Q: The target is an HMA domain-containing protein, and the binder is a nanobody.
Target sequence: MKTSVIVQNLKCDGCANTITQKLSEFRNISDVHINIEESKISFNYIKEEDAFLVKETLKKIGYPSIEDENSLVSKTKSFISCATGKFS
Starting nanobody, the first baseline: QVQLQESGGGLVQAGSSLRLACAATGSIRSFKLMGWYRQAPGKQRGMVAIITINGRTKYADSVKGRFTISRDNAKNTVYLQMNSLKPEDTATYYCHAGLYGLIPEDESDFGYWGQGTQVTVSS
All structures and outcomes here are computed: they are predicted shifts in binding, and nothing has been measured.

Q: Counting residues in order along each chain, take N54->A/I103->P/D106->K, one edit in CDR2 and two in CDR3. I need a binder at least as good as the baseline. Does this variant clear that bar?

A: No, it is predicted to fall far short, so the baseline stays. In the baseline, the binder's N54 side chain hydrogen-bonds to the backbone of target E67. I103 pairs through its backbone with target T3 and S4 and rests its side chain on I6, while D106 contacts M1 and K2. With the edits, the model settles on no reliable placement, so no new contacts can be read. Proline restricts the backbone, which may disturb the pairing at 103, but three edits came together and none can be singled out.

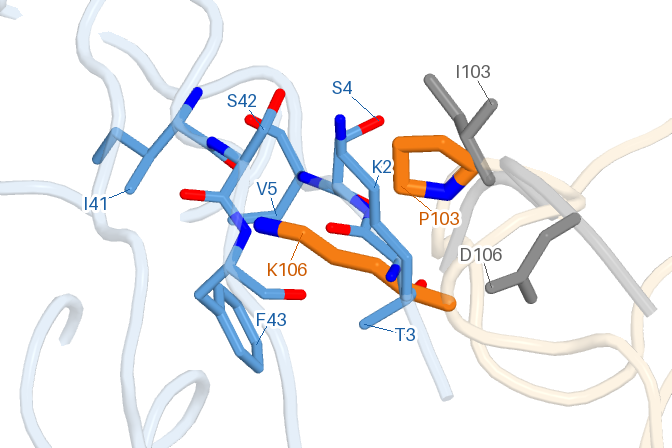
I103->P and D106->K laid onto the earlier design's pose, near target residues K2, T3 and S4, with the old side chains gray, the new ones orange and the target blue. Here and below, any dashes link polar atoms that lie close in one sampled model; the text counts only contacts that most of the models share.

Q: Next is F110->Y, late in CDR3. F110 lies against target T3, Y45, E48, A51 and F52. Does the edit favour binding or disfavour it?

A: Neither, it seems: predicted binding is about the same, and the baseline is kept. Y110 keeps only a light touch on Y45 and E48, and the binder's K58 also loses its packing on E38. On contacts alone a loss might be expected, so they don't explain the even result.

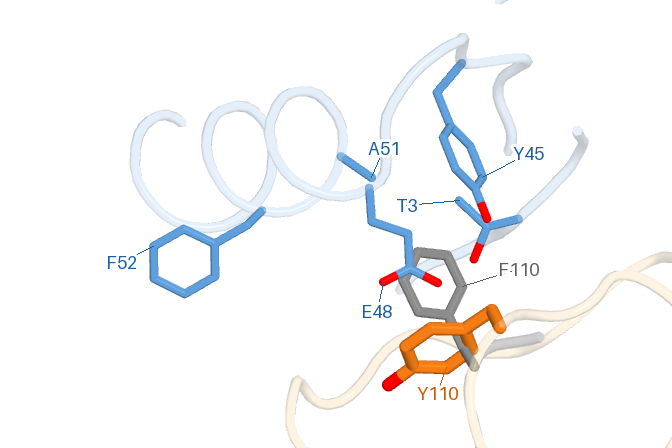
F110->Y beside target residues T3, Y45, E48, A51 and F52.

Q: Staying in CDR3, summarise the binding consequence of G101->S/D109->E/F110->H for the target.

A: Reduced predicted binding, so the baseline stands. Before the edits, G101 only grazes target V5, K55 and E67, D109 grazes E48, and F110 has the broad contact already described. None of the three new residues is placed reliably. Histidine is more polar than phenylalanine and may suit that largely hydrophobic contact less well, but the edits were never separated.

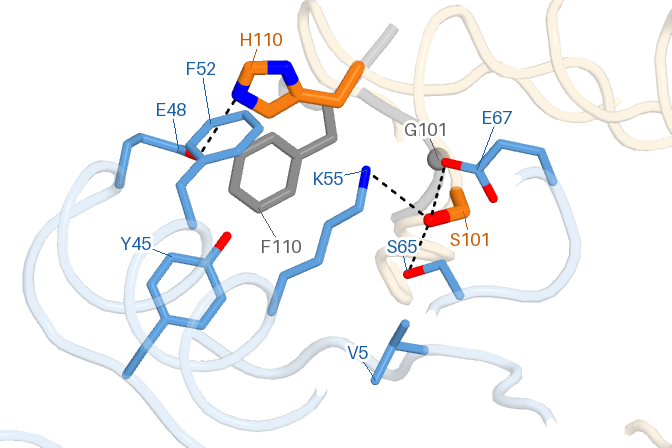
G101->S and F110->H near target residues V5, E48, F52, K55 and E67.

Q: In CDR2, T52 packs on target I66 and E67. I need a binder at least as good as the baseline. Does T52->S clear that bar?

A: Yes, and it is predicted to surpass it, so S52 is carried forward. S52 rests on the same two residues. Around it, M47 gains packing on E38, and I50 gains packing on I6 and I66. In exchange, R56 loses a hydrogen bond to the backbone of I66, and K58 loses both its packing on I6 and its hydrogen bond to the backbone of E38. This is a trade of contacts, and it doesn't clearly explain the gain.

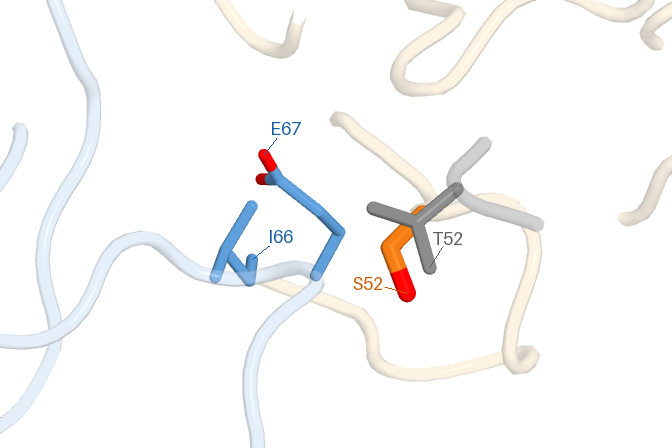
T52->S beside target residues I66 and E67.

Q: With S52 in the baseline, consider F110->G. Does it favour binding or disfavour it?

A: It is predicted to disfavour it, and the baseline is unchanged. F110's contacts with T3, Y45, E48, A51 and F52 disappear, and G110 has no steady target contact. D106 also stops packing on K2. Glycine has no side chain to fill the space, which probably accounts for some of the loss in this version of the loop.

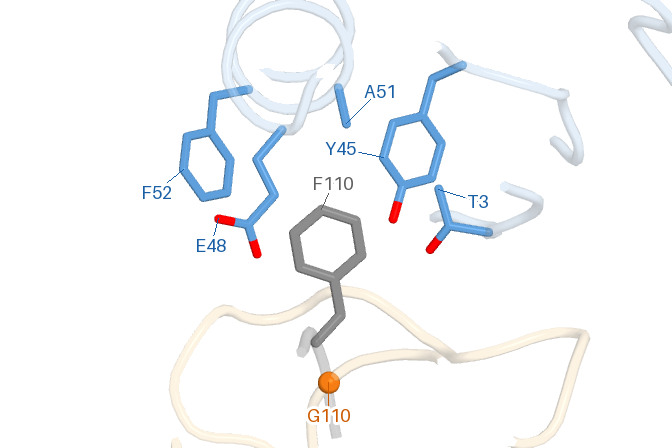
F110->G beside target residues T3, Y45, E48, A51 and F52.

Q: Now three CDR3 edits: Y100->L/D109->V/F110->A. Y100 packs on target F52 and makes a backbone hydrogen bond to K55. Summarise the binding consequence.

A: Enhanced predicted binding, and all three edits join the baseline. L100 keeps the backbone bond to K55 but packs on E48 instead of F52. V109 lightly touches K2, T3 and Y45, and A110 only brushes Y45 and E48. D109 had sat close to E48, so removing one of two like charges may help. Still, this round doesn't show which edit matters.

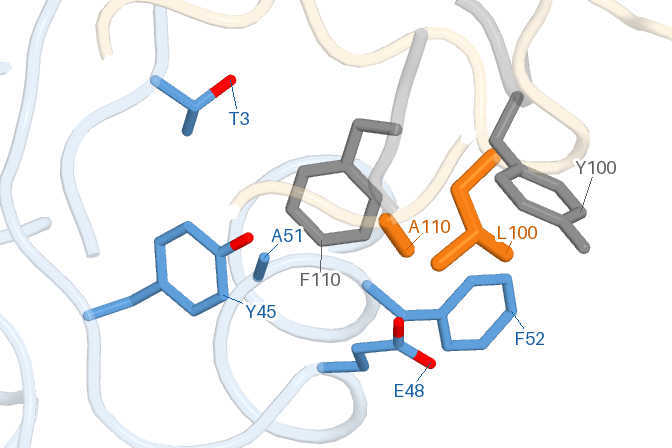
Y100->L and F110->A near target residues T3, Y45, E48, A51 and F52.

Q: Take K32->Y/L100->Y/L102->F, one edit in CDR1 and two in CDR3. K32 packs on target E67, and L102 on T3, A51 and K55. I need a binder at least as good as the baseline. Does this clear that bar?

A: No, the prediction puts it far below, and the baseline holds. Y32 still packs on E67, Y100 returns to F52 while keeping its backbone bond to K55, and F102 adds V5 and F52 to its contacts. Elsewhere, G101 loses a backbone hydrogen bond to K55. The edited residues touch as much as before or more, so the contacts don't explain so large a drop.

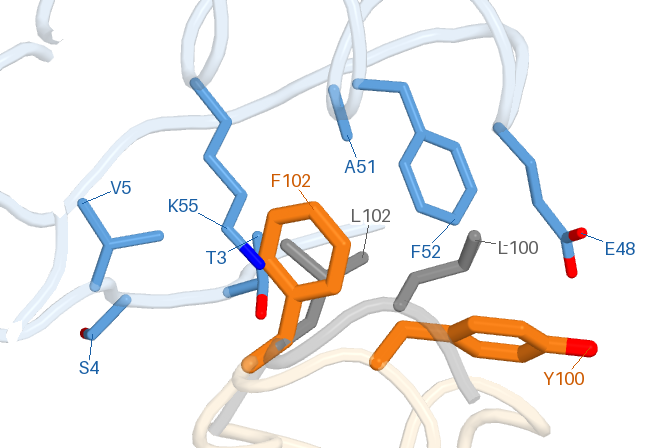
L100->Y and L102->F near target residues T3, V5, A51, F52 and K55.

Q: Next is L102->N/I103->Y/D106->E, all in CDR3. Does it favour binding or disfavour it?

A: It is predicted to disfavour it strongly, so nothing is carried forward. The edits replace L102's packing on T3, A51 and K55, I103's place beside T3, S4 and I6, and D106's contacts with M1 and K2. None of the replacements is placed reliably. Asparagine is polar where leucine was packing, a likely handicap, though the blame can't be divided among the three.

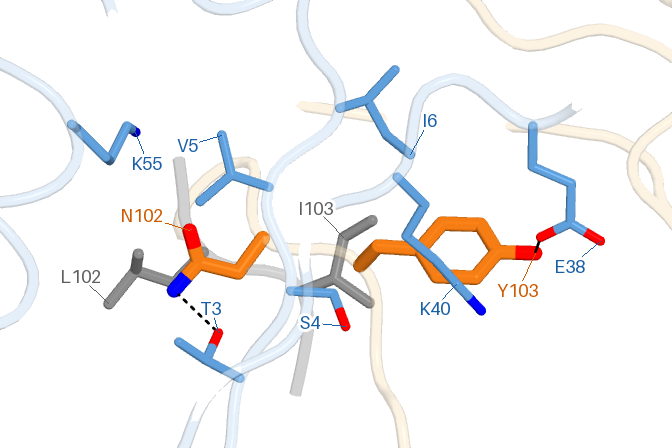
L102->N and I103->Y near target residues T3, S4, I6 and K55.

Q: L99 starts this stretch of CDR3 and has no steady target contact. Summarise the binding consequence of L99->R.

A: Unaltered predicted binding, with the baseline retained. R99 has no steady contact either, which probably explains why the swap matters so little. The changes are elsewhere: V109 gains packing on T3, L102 loses K55, and D106 loses M1.

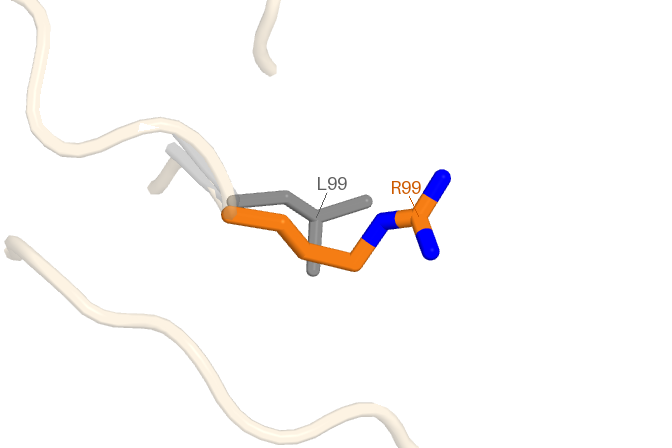
L99->R, with no target residue close enough to be drawn.

Q: In CDR2, K58 packs on target E38 and its side chain hydrogen-bonds to that residue's backbone. I need a binder at least as good as the baseline. Does K58->R clear that bar?

A: Yes, it is predicted to match it, though without a gain, so the baseline is not replaced. R58 keeps the hydrogen bond to E38 and packs on I6 instead. L102 loses its packing on K55. Both side chains are long and positively charged, which may be why they are interchangeable here.

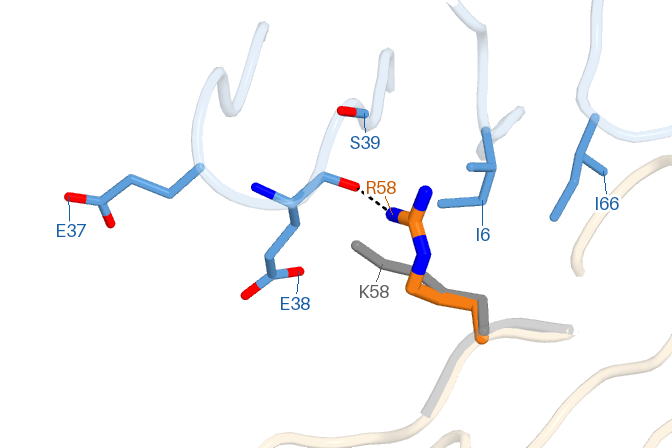
K58->R near target residues I6, E37, E38 and I66.

Q: Those last two edits return with a third: S52->Y/K58->R/L99->R. Does the combination favour binding or disfavour it?

A: It is predicted to favour it, and all three edits enter the baseline. Y52 packs on I66 and E67, as S52 did. R58 packs on I6 but loses its bond to E38, and R99 still touches nothing steadily. N54 gains a hydrogen bond to the backbone of I66, while R56 loses one to D68 and G101 loses its backbone bond to K55. K58->R and L99->R each made no difference alone, so suspicion falls on the larger, aromatic Y52. It was never tried alone, however, and the combination itself may matter.

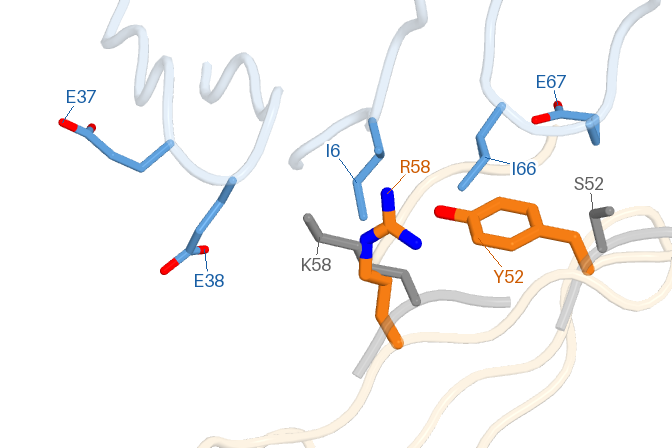
S52->Y and K58->R near target residues I6, E38, I66 and E67.

Q: From this baseline, try L100->P/I103->Y/S108->L in CDR3. S108 only grazes target M1. Summarise the binding consequence.

A: Greatly reduced predicted binding, so the baseline remains. L100 had packed on E48 with a backbone bond to K55, and I103 had held T3, S4 and I6. No reliable placement emerges for the new residues. Tyrosine is bulkier than isoleucine and may fit poorly at 103, but the round doesn't isolate it.

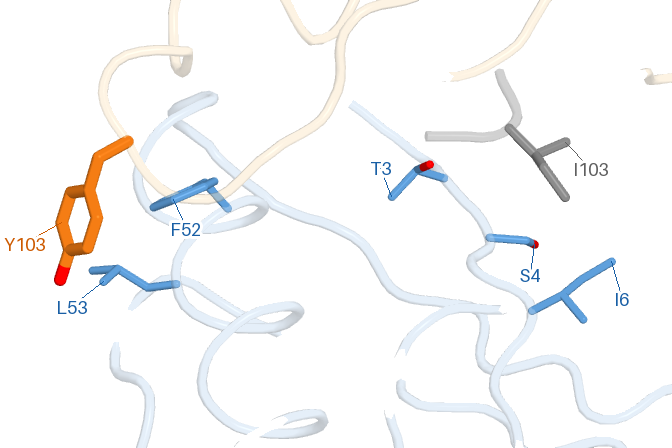
I103->Y laid onto the earlier design's pose, near target residues T3, S4, I6 and F52.

Q: A110 now packs on target E48. I need a binder at least as good as the baseline. Does A110->G clear that bar?

A: Yes, it is predicted to match it, but not to improve on it, so A110 stays. G110 only brushes Y45 and E48. Alanine's side chain is already tiny, so there is probably little to lose.

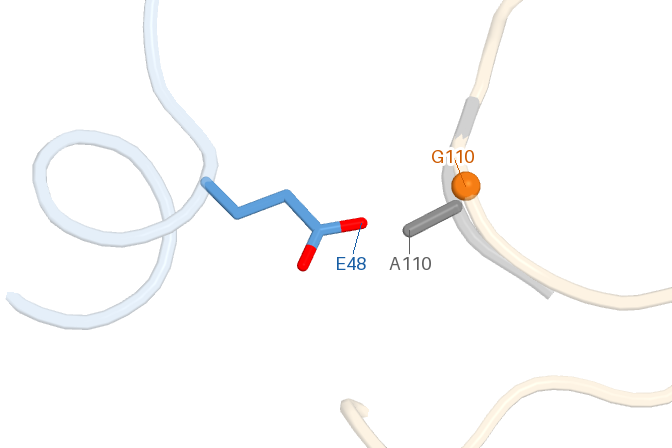
A110->G beside target residue E48.

Q: Next is Y52->R/I103->M/D106->N, spanning CDR2 and CDR3. Does it favour binding or disfavour it?

A: It is predicted to disfavour it strongly, and the baseline is kept. Y52's packing on I66 and E67, I103's hold on T3, S4 and I6, and D106's bonds to the backbone of K2 are all put at risk, and no new residue is placed reliably. Asparagine lacks aspartate's negative charge beside the positive K2, which may contribute, but the three effects can't be separated.

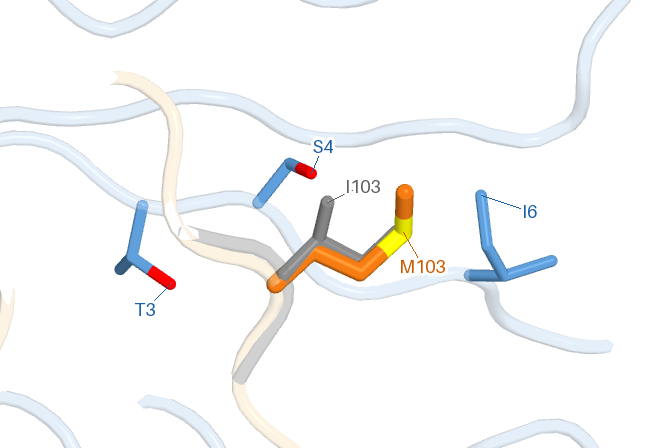
I103->M near target residues T3, S4 and I6.

Q: Back to position 110 with A110->T. Summarise the binding consequence.

A: Unaltered predicted binding, and A110 is retained. T110 packs on E48 just as A110 does, which fits the flat result. D106 loses its backbone-to-backbone bond with K2, apparently at little cost.

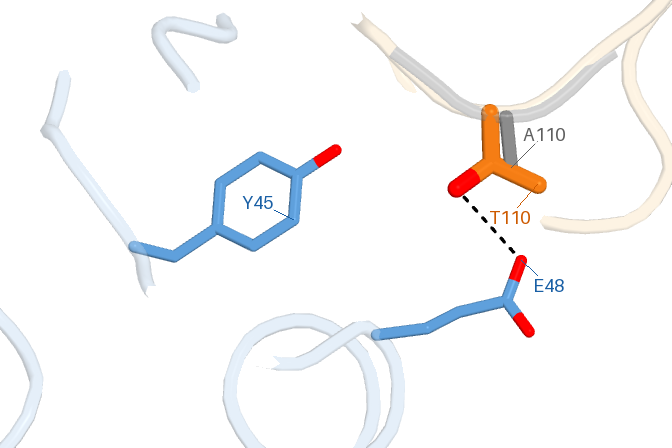
A110->T near target residues Y45 and E48.

Q: Last is R58->L/G101->R/I103->E, one edit in CDR2 and two in CDR3. I need a binder at least as good as the baseline. Does this clear that bar?

A: No, it is predicted to fall far short. R58 had packed on I6, G101 had grazed S4, V5, K55 and E67, and I103 had joined T3, S4 and I6. None of the replacements is placed reliably. Glutamate puts a charge where isoleucine met hydrophobic I6, a plausible problem, though again not an isolated one.

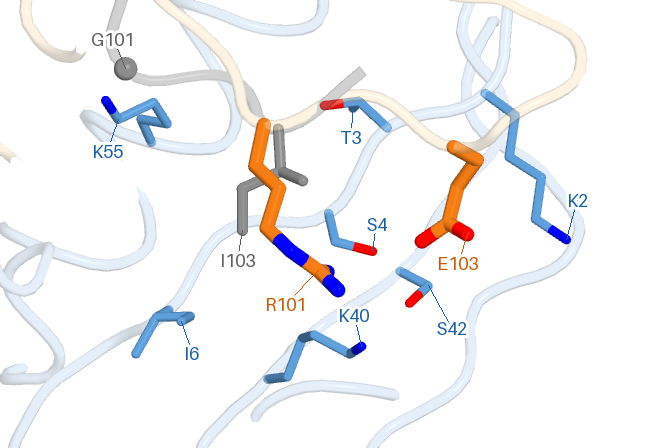
G101->R and I103->E laid onto the earlier design's pose, near target residues T3, S4, I6, K40 and K55.

Q: Which design finishes as the best?

A: The baseline set by S52->Y/K58->R/L99->R. Relative to the start it carries T52->Y, K58->R, L99->R, Y100->L, D109->V and F110->A. It is predicted to bind far better than the start, with moderate confidence in the modelled interface.
Final nanobody: QVQLQESGGGLVQAGSSLRLACAATGSIRSFKLMGWYRQAPGKQRGMVAIIYINGRTRYADSVKGRFTISRDNAKNTVYLQMNSLKPEDTATYYCHAGRLGLIPEDESVAGYWGQGTQVTVSS

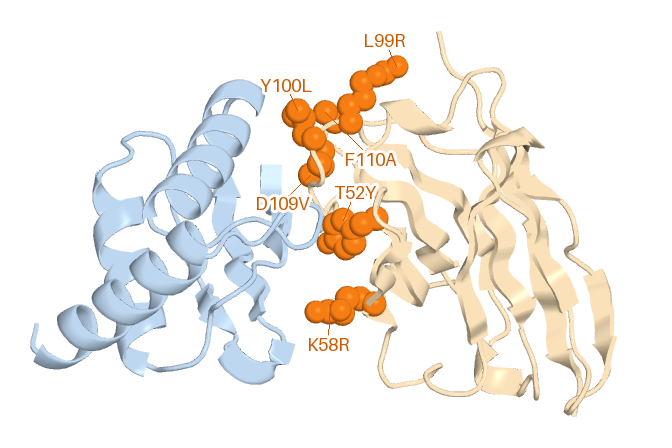
The whole final complex, with the target pale blue, the binder pale orange and the side chains that differ from the start shown as orange spheres.

Q: So what does this target want from a binder?

A: The predictions favor keeping the centre of CDR3. I103 lines its backbone up with target T3 and S4 and sets a hydrophobic side chain on I6. Every set that replaced it, with P, Y, M or E, fell far behind, though always in company. D106 beside K2 shows the same pattern with K, E and N, so aspartate is the safer choice. L102 is best left as leucine, since the sets carrying N or F there also failed badly.

In CDR2, position 52 should pack on I66 and E67. Serine alone improves on threonine, and tyrosine belongs to the best set. Position 58 accepts K or R, while leucine appeared only in a failing set. N54 and R56 reach the backbone around I66 to D68 and are worth keeping, though R56 was never varied and N54 only within a set.

Position 110 depends on its surroundings. Glycine costs binding in the earlier loop, but once L100 and V109 are present, A, G and T perform alike. Those two residues arrived together with A110, so their separate value is unknown. Position 99 points at nothing and tolerates R.

What to avoid, on these predictions, is proline at 100 or 103, charge at 103, and several simultaneous changes to the CDR3 residues that hold the target's K2 to I6 strand.